Researcher: How does a small protein grip a surface that mixes exposed aromatic rings and methionines with flexible, positively charged side chains? That is the problem posed by this site on a bacterial TfoX N-terminal domain-containing protein.

The target sequence is MIINREKNEILYNSLISKLPEIERKGKANPYTSLNGHMFSFLDKEGKLGIRMSEDDKAAFENKYNSPPFIQYNAVMRGYVTVPQELLENTSELLPYIKKSIVFIKSLKPKPTSKKK

The starting minibinder is DAIVDAIEDNLIIALIQLGLPPDAVEAIDFEEIVNNAKVGQTVTSPDVDGKEKTLTISAKKKGKDKFDIKVQADKKTATFELKGADDTVMYLNN

A model of the two together, with the target as the first chain:
């Protein structure tokens, strides 16, 4: 399977642009967070991971037969790997990242020390 | 600021390689690392299971836009060398 990081970053930016109040962060490792919780991550190969509730993660993995989201030799717990075909279909992917946001909003906010 | 961004990107990588949620970068003061590298930071962050993890970040400025940064959690350590915003080498010690 051929993965194009440049193309996938454009697709990711387009996806995030459709989410109100979400700003993409990171440069070499683009990601999103809300209330101190990271919930999506684009790796340097162009693979997209999305954090989900345990139930939503199980359903996603079953539907797409997706593998664990592994980065730098470690499993990112709570994340599903978005199949390339889904990443290329923003209208189909958008509901999943919106479910991720609902899940993240249910978590206790974490303190942040970031200042502009 | 390219060097602040590079520090953040590499801290994310270090956290992942230590088996920690990368969310902890949200609690790290990257401008403090750049402006006052002699002062370490200790932060806590829950993992995805809600278990508190404590990590220590220390930095040593080696020159303009050059930093040695060490991240320690429990008995595991990740160290990376920034030789500018685009040139990084990372080491793991277990």
């Amino acid at each position: 399977m051929i993965i194009n990081r440049e193309k996938n970053e454009i697709l990711y930016n387009s996806l995030i642009s459709k989410l109100p109040e979400i700003e993409r962060k990171g440069k070499a490792n683009p990601y999103t967070s809300l209330n101190g919780h990271m919930f999506s991550f684009l790796d340097k190969e162009g693979k997209l991971g999305i954090r989900m509730s345990e139930d939503d993660k199980a359903a996603f993995e079953n539907k797409y037969n997706s593998p664990p989201f592994i980065q730098y030799n470690a499993v990112m717990r709570g994340y599903v790997t978005v199949p390339q075909e889904l990443l290329e279909n923003t209208s189909e992917l958008l509901p999943y990242i919106k479910k991720s946001i609902v899940f993240i909003k249910s978590l206790k906010p974490k303190p942040t020390s970031k200042k502009k | 600021d390219a060097i602040v961004d590079a520090i953040e990107d590499n801290l994310i990588i270090a956290l992942i390689q230590l088996g920690l949620p990368p969310d902890a970068v949200e609690a790290i003061d990257f401008e403090e690392i750049v402006n006052n590298a002699k002062v370490g930071q200790t932060v806590t962050s829950p993992d995805v299971d809600g278990k508190e993890k404590t990590l220590t970040i220390s930095a040593k400025k080696k020159g303009k836009d050059k930093f040695d940064i060490k991240v320690q959690a429990d008995k595991k350590t990740a160290t990376f060398e920034l030789k500018g915003a685009d040139d990084t080498v990372m080491y793991l010690n277990n």

Modeller: All structures and binding effects here are computed predictions, with no experimental measurement behind them. The binder's first helix lies against target Tyr31, Phe41 and Tyr72, while acidic residues on its second helix and a loop meet lysines and arginines.

Researcher: Take a binder mutant with tyrosine in place of both Gln17 and Asp29.

Modeller: Predicted binding is about the same, so the parent sequence stays. Loop residue Tyr29 rests against target Ser113 and Lys115, but Tyr17, in the first helix, only grazes target Tyr72. Polar contacts with target Arg51 and Tyr31 also disappear, perhaps offsetting the new packing.

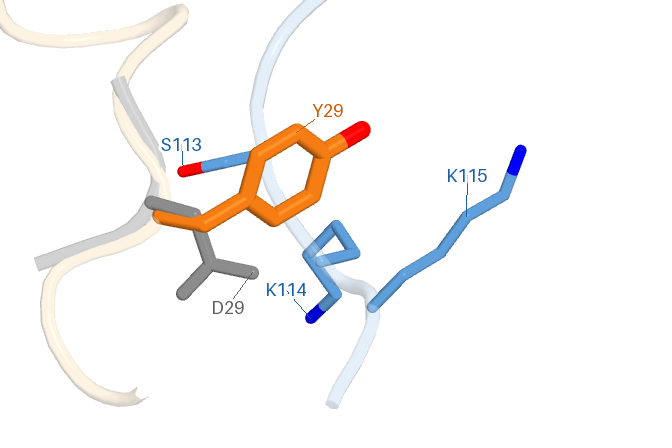
Tyrosine in place of Asp29 near target Ser113, Lys114 and Lys115, with the old side chain gray, the new orange and target residues blue. Each close-up shows one of several predicted models, with close polar atoms joined by dashes; the text counts only contacts that most of the models share.

Researcher: What about valine in place of Asp23 and tyrosine in place of Glu26?

Modeller: That is a large predicted loss, with no reliable bound arrangement. In the parent sequence, these second-helix acids pair with target Arg51, Lys110 and Lys25 and hydrogen-bond to Met38, Tyr31 and Ser33. Losing both charges plausibly removes an anchor.

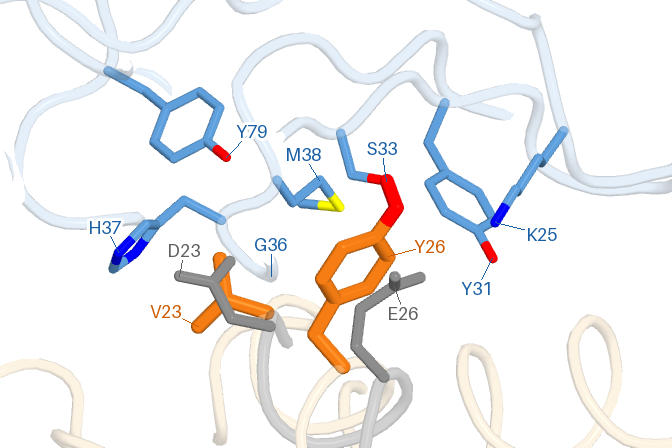
Valine in place of Asp23 and tyrosine in place of Glu26, near target Lys25, Ser33 and Met38.

Researcher: Glutamate in place of Phe30, and glutamine in place of Val48?

Modeller: The modelled interaction gets stronger, and this becomes the parent sequence. Third-helix Phe30 had no lasting contact, whereas glutamate pairs with target Lys114. Loop residue Gln48 keeps valine's packing on target Arg77 and adds a backbone hydrogen bond. Either change could be responsible.

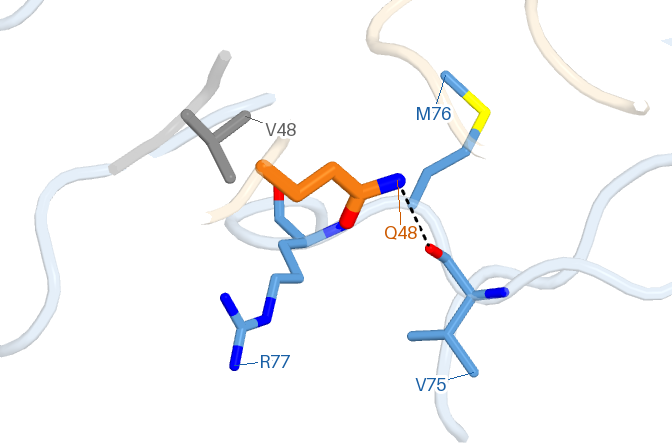
Glutamine in place of Val48 near target Met76 and Arg77, with the old binder overlaid on the new pose.

Researcher: Asparagine in place of Asp5, and arginine in place of Ile28?

Modeller: A large predicted loss follows, which the contacts don't explain. First-helix residue 5 still touches target Lys27, and loop residue 28 keeps its backbone bond to target Lys114. The added positive charge may be unwelcome among these lysines.

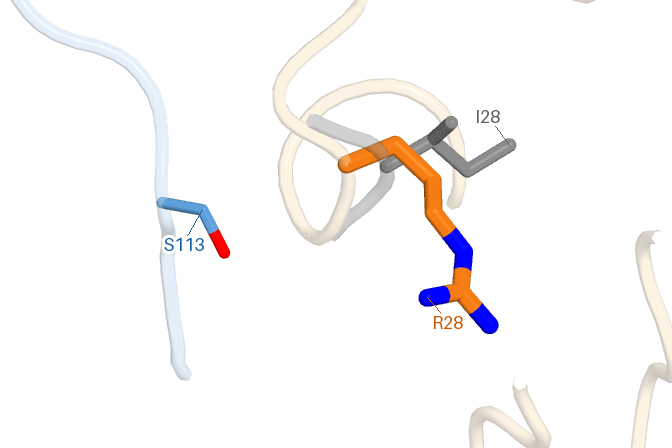
Arginine in place of Ile28 beside target Ser113.

Researcher: Serine in place of Pro22, and glutamate in place of Asp23?

Modeller: The modelled interaction gets much weaker. On the second helix, serine keeps proline's contact with target Met38 but loses Met76. Glutamate pairs with target Arg51 and Lys110, yet lacks aspartate's bond to the Met38 backbone. Keeping the charge seems insufficient here.

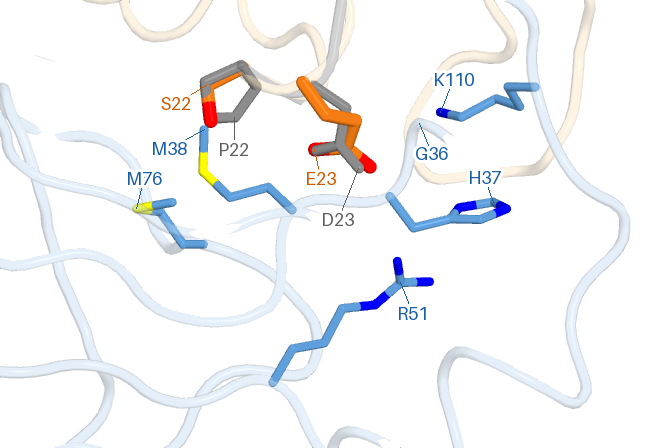
Serine in place of Pro22 and glutamate in place of Asp23, near target Met38, Arg51, Met76 and Lys110.

Researcher: Alanine in place of Asp9, and glutamate in place of Gln17?

Modeller: This mutant shows a predicted loss. From the first helix, Asp9 hydrogen-bonds to the target backbone at Lys27, Ala28 and Asn29, which alanine's methyl group cannot do. Residue 17 still contacts target Tyr72, though binder Ile16 leaves target Phe41.

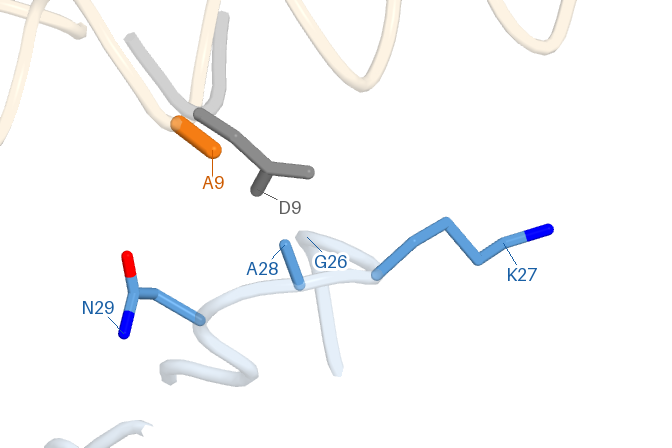
Alanine in place of Asp9 beside target Lys27, Ala28 and Asn29.

Researcher: Proline in place of Asp9, and leucine in place of Ile13?

Modeller: The predicted loss is large. Leucine preserves the first helix's packing on target Tyr72, but proline gives up Asp9's hydrogen bonds and merely brushes target Asn29. Lacking a backbone NH, it may also distort the helix.

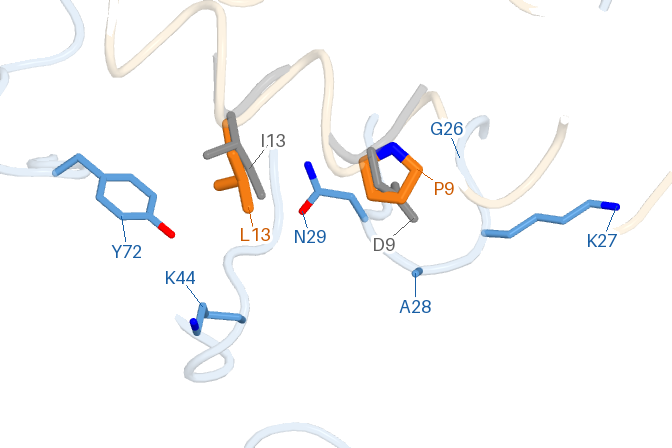
Proline in place of Asp9 and leucine in place of Ile13, near target Asn29 and Tyr72.

Researcher: Valine in place of Asp9, and methionine in place of Asp23?

Modeller: Modelled binding weakens sharply, and no convincing complex emerges. Both aspartates hydrogen-bonded to the target backbone, a job these hydrophobic replacements are poorly equipped for.

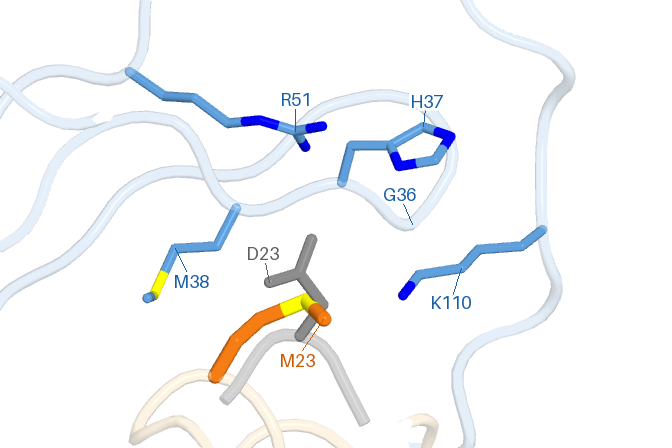
Methionine in place of Asp23 near target His37, Met38 and Lys110.

Researcher: Lysine in place of Gln17, and glutamate in place of Pro21?

Modeller: They bring a predicted gain, and both enter the parent sequence. Lysine packs on target Tyr72, as glutamine did. Loop residue 21, previously without a steady partner, now forms a salt bridge with target Lys110. That is the likelier cause, though it isn't isolated.

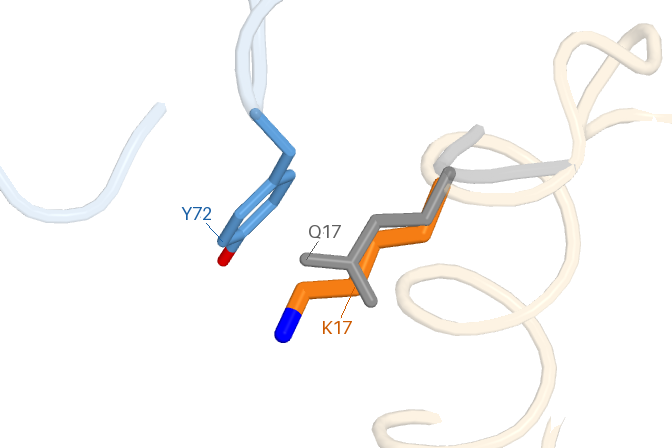
Lysine in place of Gln17 beside target Tyr72.

Researcher: Lysine in place of Glu30, and glycine in place of Asp74?

Modeller: The modelled interaction strengthens, so both carry forward. The contacts offer no explanation: residue 30 trades its salt bridge with target Lys114 for a glancing touch on Ser113, and loop residue 74 has no steady target contact either way.

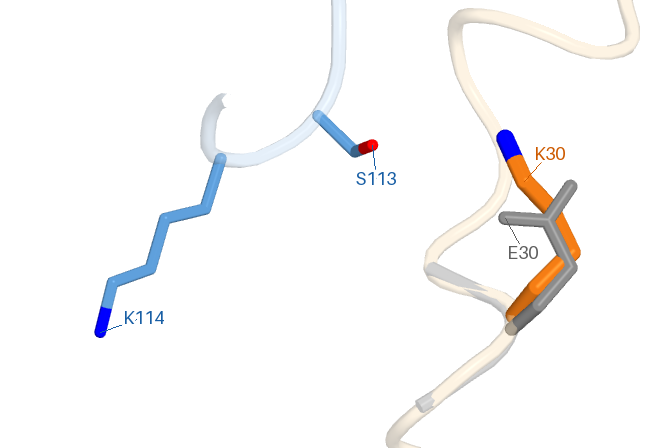
Lysine in place of Glu30 near target Ser113 and Lys114.

Researcher: Asparagine in place of Asp9, and alanine in place of Asp23?

Modeller: The result is a predicted loss. Asn9 bonds to target Asn29 but no longer to Lys27 or Ala28, and Ala23 loses the links to the target's Met38 backbone and Lys110. The binder shifts, parting its Glu8 from target Tyr31 while making new contacts elsewhere.

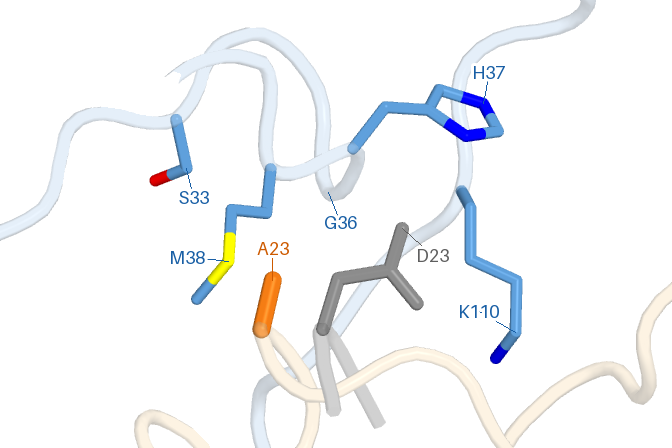
Alanine in place of Asp23 near target Gly36, His37 and Met38.

Researcher: Glutamate in place of Lys30, and valine in place of Lys53?

Modeller: The modelled interaction gets weaker. The salt bridge with target Lys114 returns, but backbone bonds from binder Ile28 and Pro46 to target Ser113 and Lys110 vanish. Residue 53, on the second strand, has no steady target contact. That bridge may be worth little, though the accompanying change clouds the comparison.

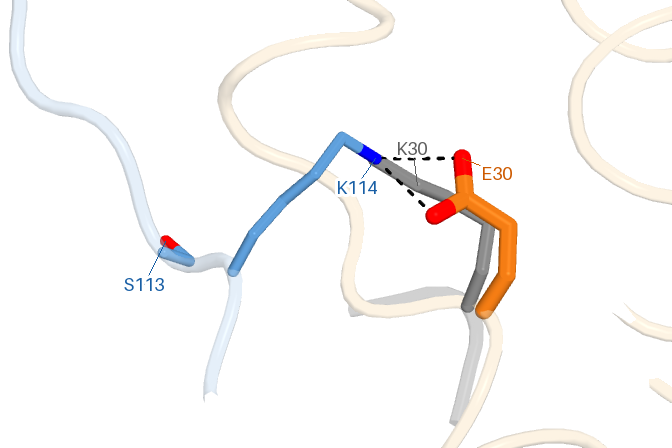
Glutamate in place of Lys30 near target Ser113 and Lys114.

Researcher: Asparagine in place of Asp29, and glutamate in place of Gln48?

Modeller: Predicted binding falls steeply. Residue 29 remains peripheral, but Glu48 gives up glutamine's hold on target Arg51 and Arg77 and only skims Lys110. Packing on target Phe41 and Met76 also suffers. An acid near arginines does not guarantee a salt bridge.

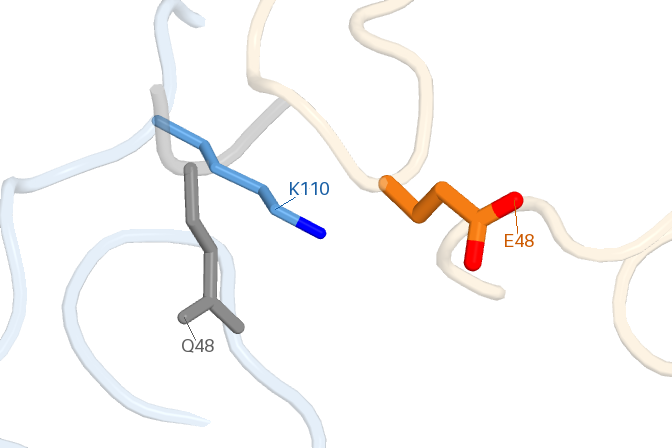
Glutamate in place of Gln48 near target Lys110, with the old binder overlaid on the new pose.

Researcher: Lysine in place of Gln48, and glycine in place of Asp49?

Modeller: There is a predicted loss. Lys48 hydrogen-bonds to target Val75 and Arg77 but stops packing on the arginines, while glycine removes the loop's salt bridge with Arg77. A more positive loop probably suits this patch less well.

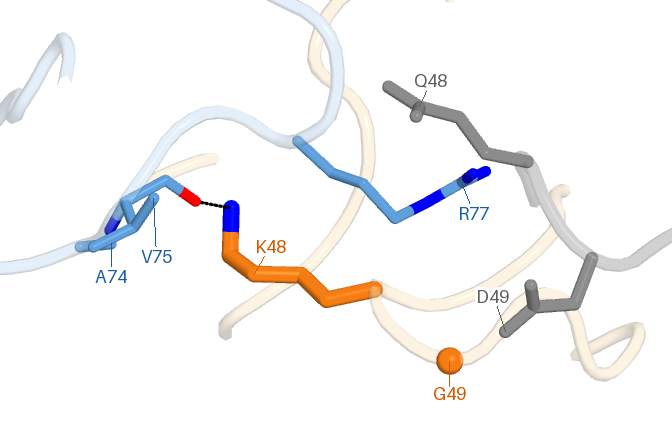
Lysine in place of Gln48 and glycine in place of Asp49 near target Val75 and Arg77, with the old binder overlaid on the new pose.

Researcher: Valine in place of Leu20, and threonine in place of Asp47?

Modeller: The modelled interaction is essentially unchanged, and neither is kept. Neither loop position 20 nor strand position 47 steadily touches the target. Binder Ser45 gains a hydrogen bond to target Lys110, while binder Asp49 loses its bridge to Arg77.

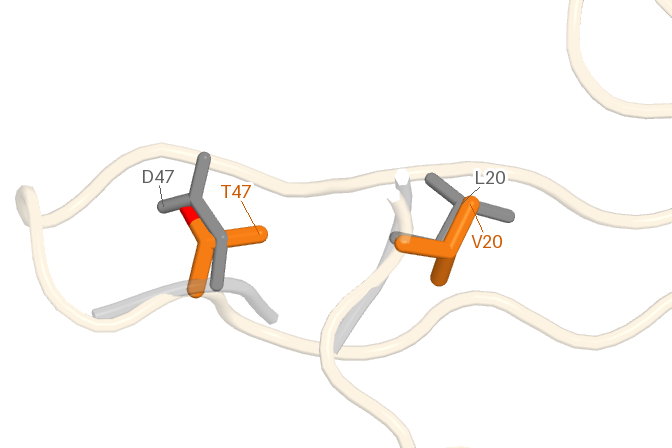
Valine in place of Leu20 and threonine in place of Asp47, with no target residue close enough to draw.

Researcher: Serine in place of Asp23, and histidine in place of Ala27?

Modeller: Modelled binding gets weaker. Serine retains the bond to the target's Met38 backbone but cannot form a salt bridge with Lys110, and binder Glu21 loses its bridge too. Second-helix His27 makes new contacts with target Lys110 and Ser113, apparently too little to compensate.

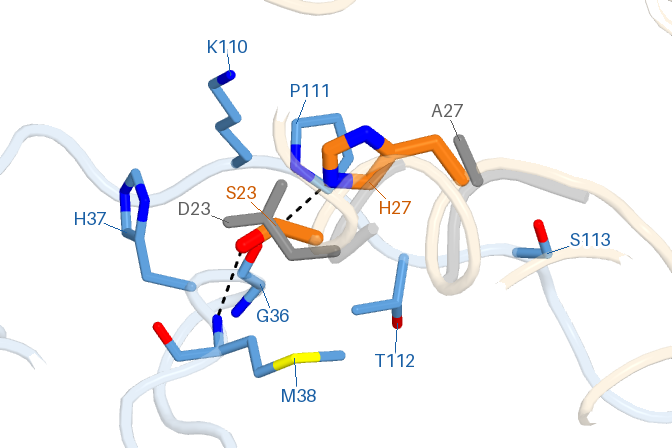
Serine in place of Asp23 and histidine in place of Ala27, near target Met38, Lys110 and Ser113.

Researcher: Asparagine in place of Asp5, and tyrosine in place of Glu26?

Modeller: A large loss is predicted. Tyrosine keeps the bonds to target Ser33 and Ser113 and adds packing, but forfeits the salt bridge with Lys25. Asn5 drifts from target Lys27. Both changes remove negative charge beside lysines, so either may matter.

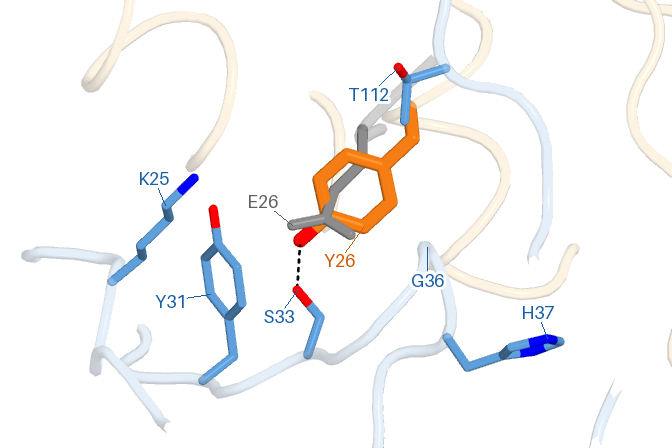
Tyrosine in place of Glu26 near target Lys25, Ser33 and Thr112.

Researcher: Serine in place of Asp23, and alanine in place of Glu26?

Modeller: The modelled interaction is far weaker. Ala26 keeps only its backbone bond to target Ser113, losing Lys25 and Ser33, and Ser23 again lacks the bridge to target Lys110. The drop exceeds that of the other Ser23 mutant, suggesting that Glu26's side chain matters.

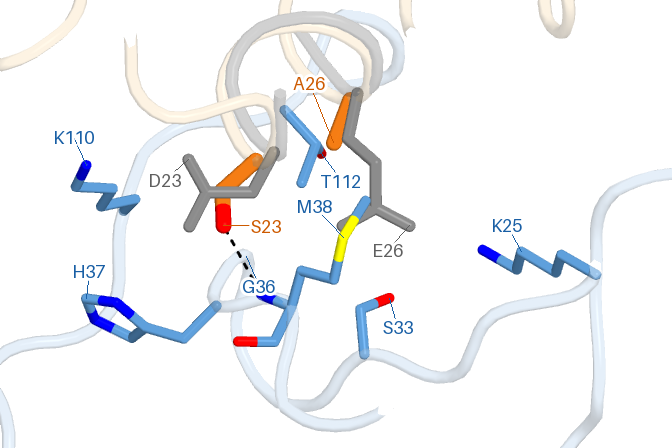
Serine in place of Asp23 and alanine in place of Glu26, near target Lys25, Ser33, Met38 and Lys110.

Researcher: Which design comes out best overall?

Modeller: The one carrying Lys17, Glu21, Lys30, Gln48 and Gly74. It shows a large predicted gain over the start, with a confidently modelled interface.

Its sequence is DAIVDAIEDNLIIALIKLGLEPDAVEAIDKEEIVNNAKVGQTVTSPDQDGKEKTLTISAKKKGKDKFDIKVQAGKKTATFELKGADDTVMYLNN

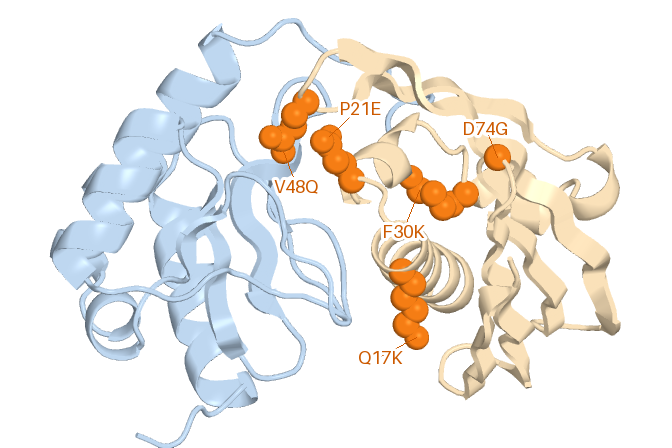
The final complex, with the target pale blue, the binder pale orange and side chains that differ from the start as orange spheres.

Researcher: So what does this target want from a binder?

Modeller: The predictions favor precisely placed acids around a hydrophobic patch. Binder Asp9 holds the target backbone from Lys27 to Asn29, Asp23 links the Met38 backbone and Lys110, and Glu26 meets Lys25 and Ser33. Every mutant replacing one of these shows a predicted loss, although changes always come in pairs.

Binder Ile12, Ile13, Ile16 and Pro22 supply nonpolar packing against the target's aromatic rings and methionines. Around them, the predictions favor an acid at binder position 21 for target Lys110, and neutral glutamine at 48 for the arginines. They argue against nonpolar or neutral substitutes for the central acids, against Asn5, and against assuming that every extra salt bridge helps.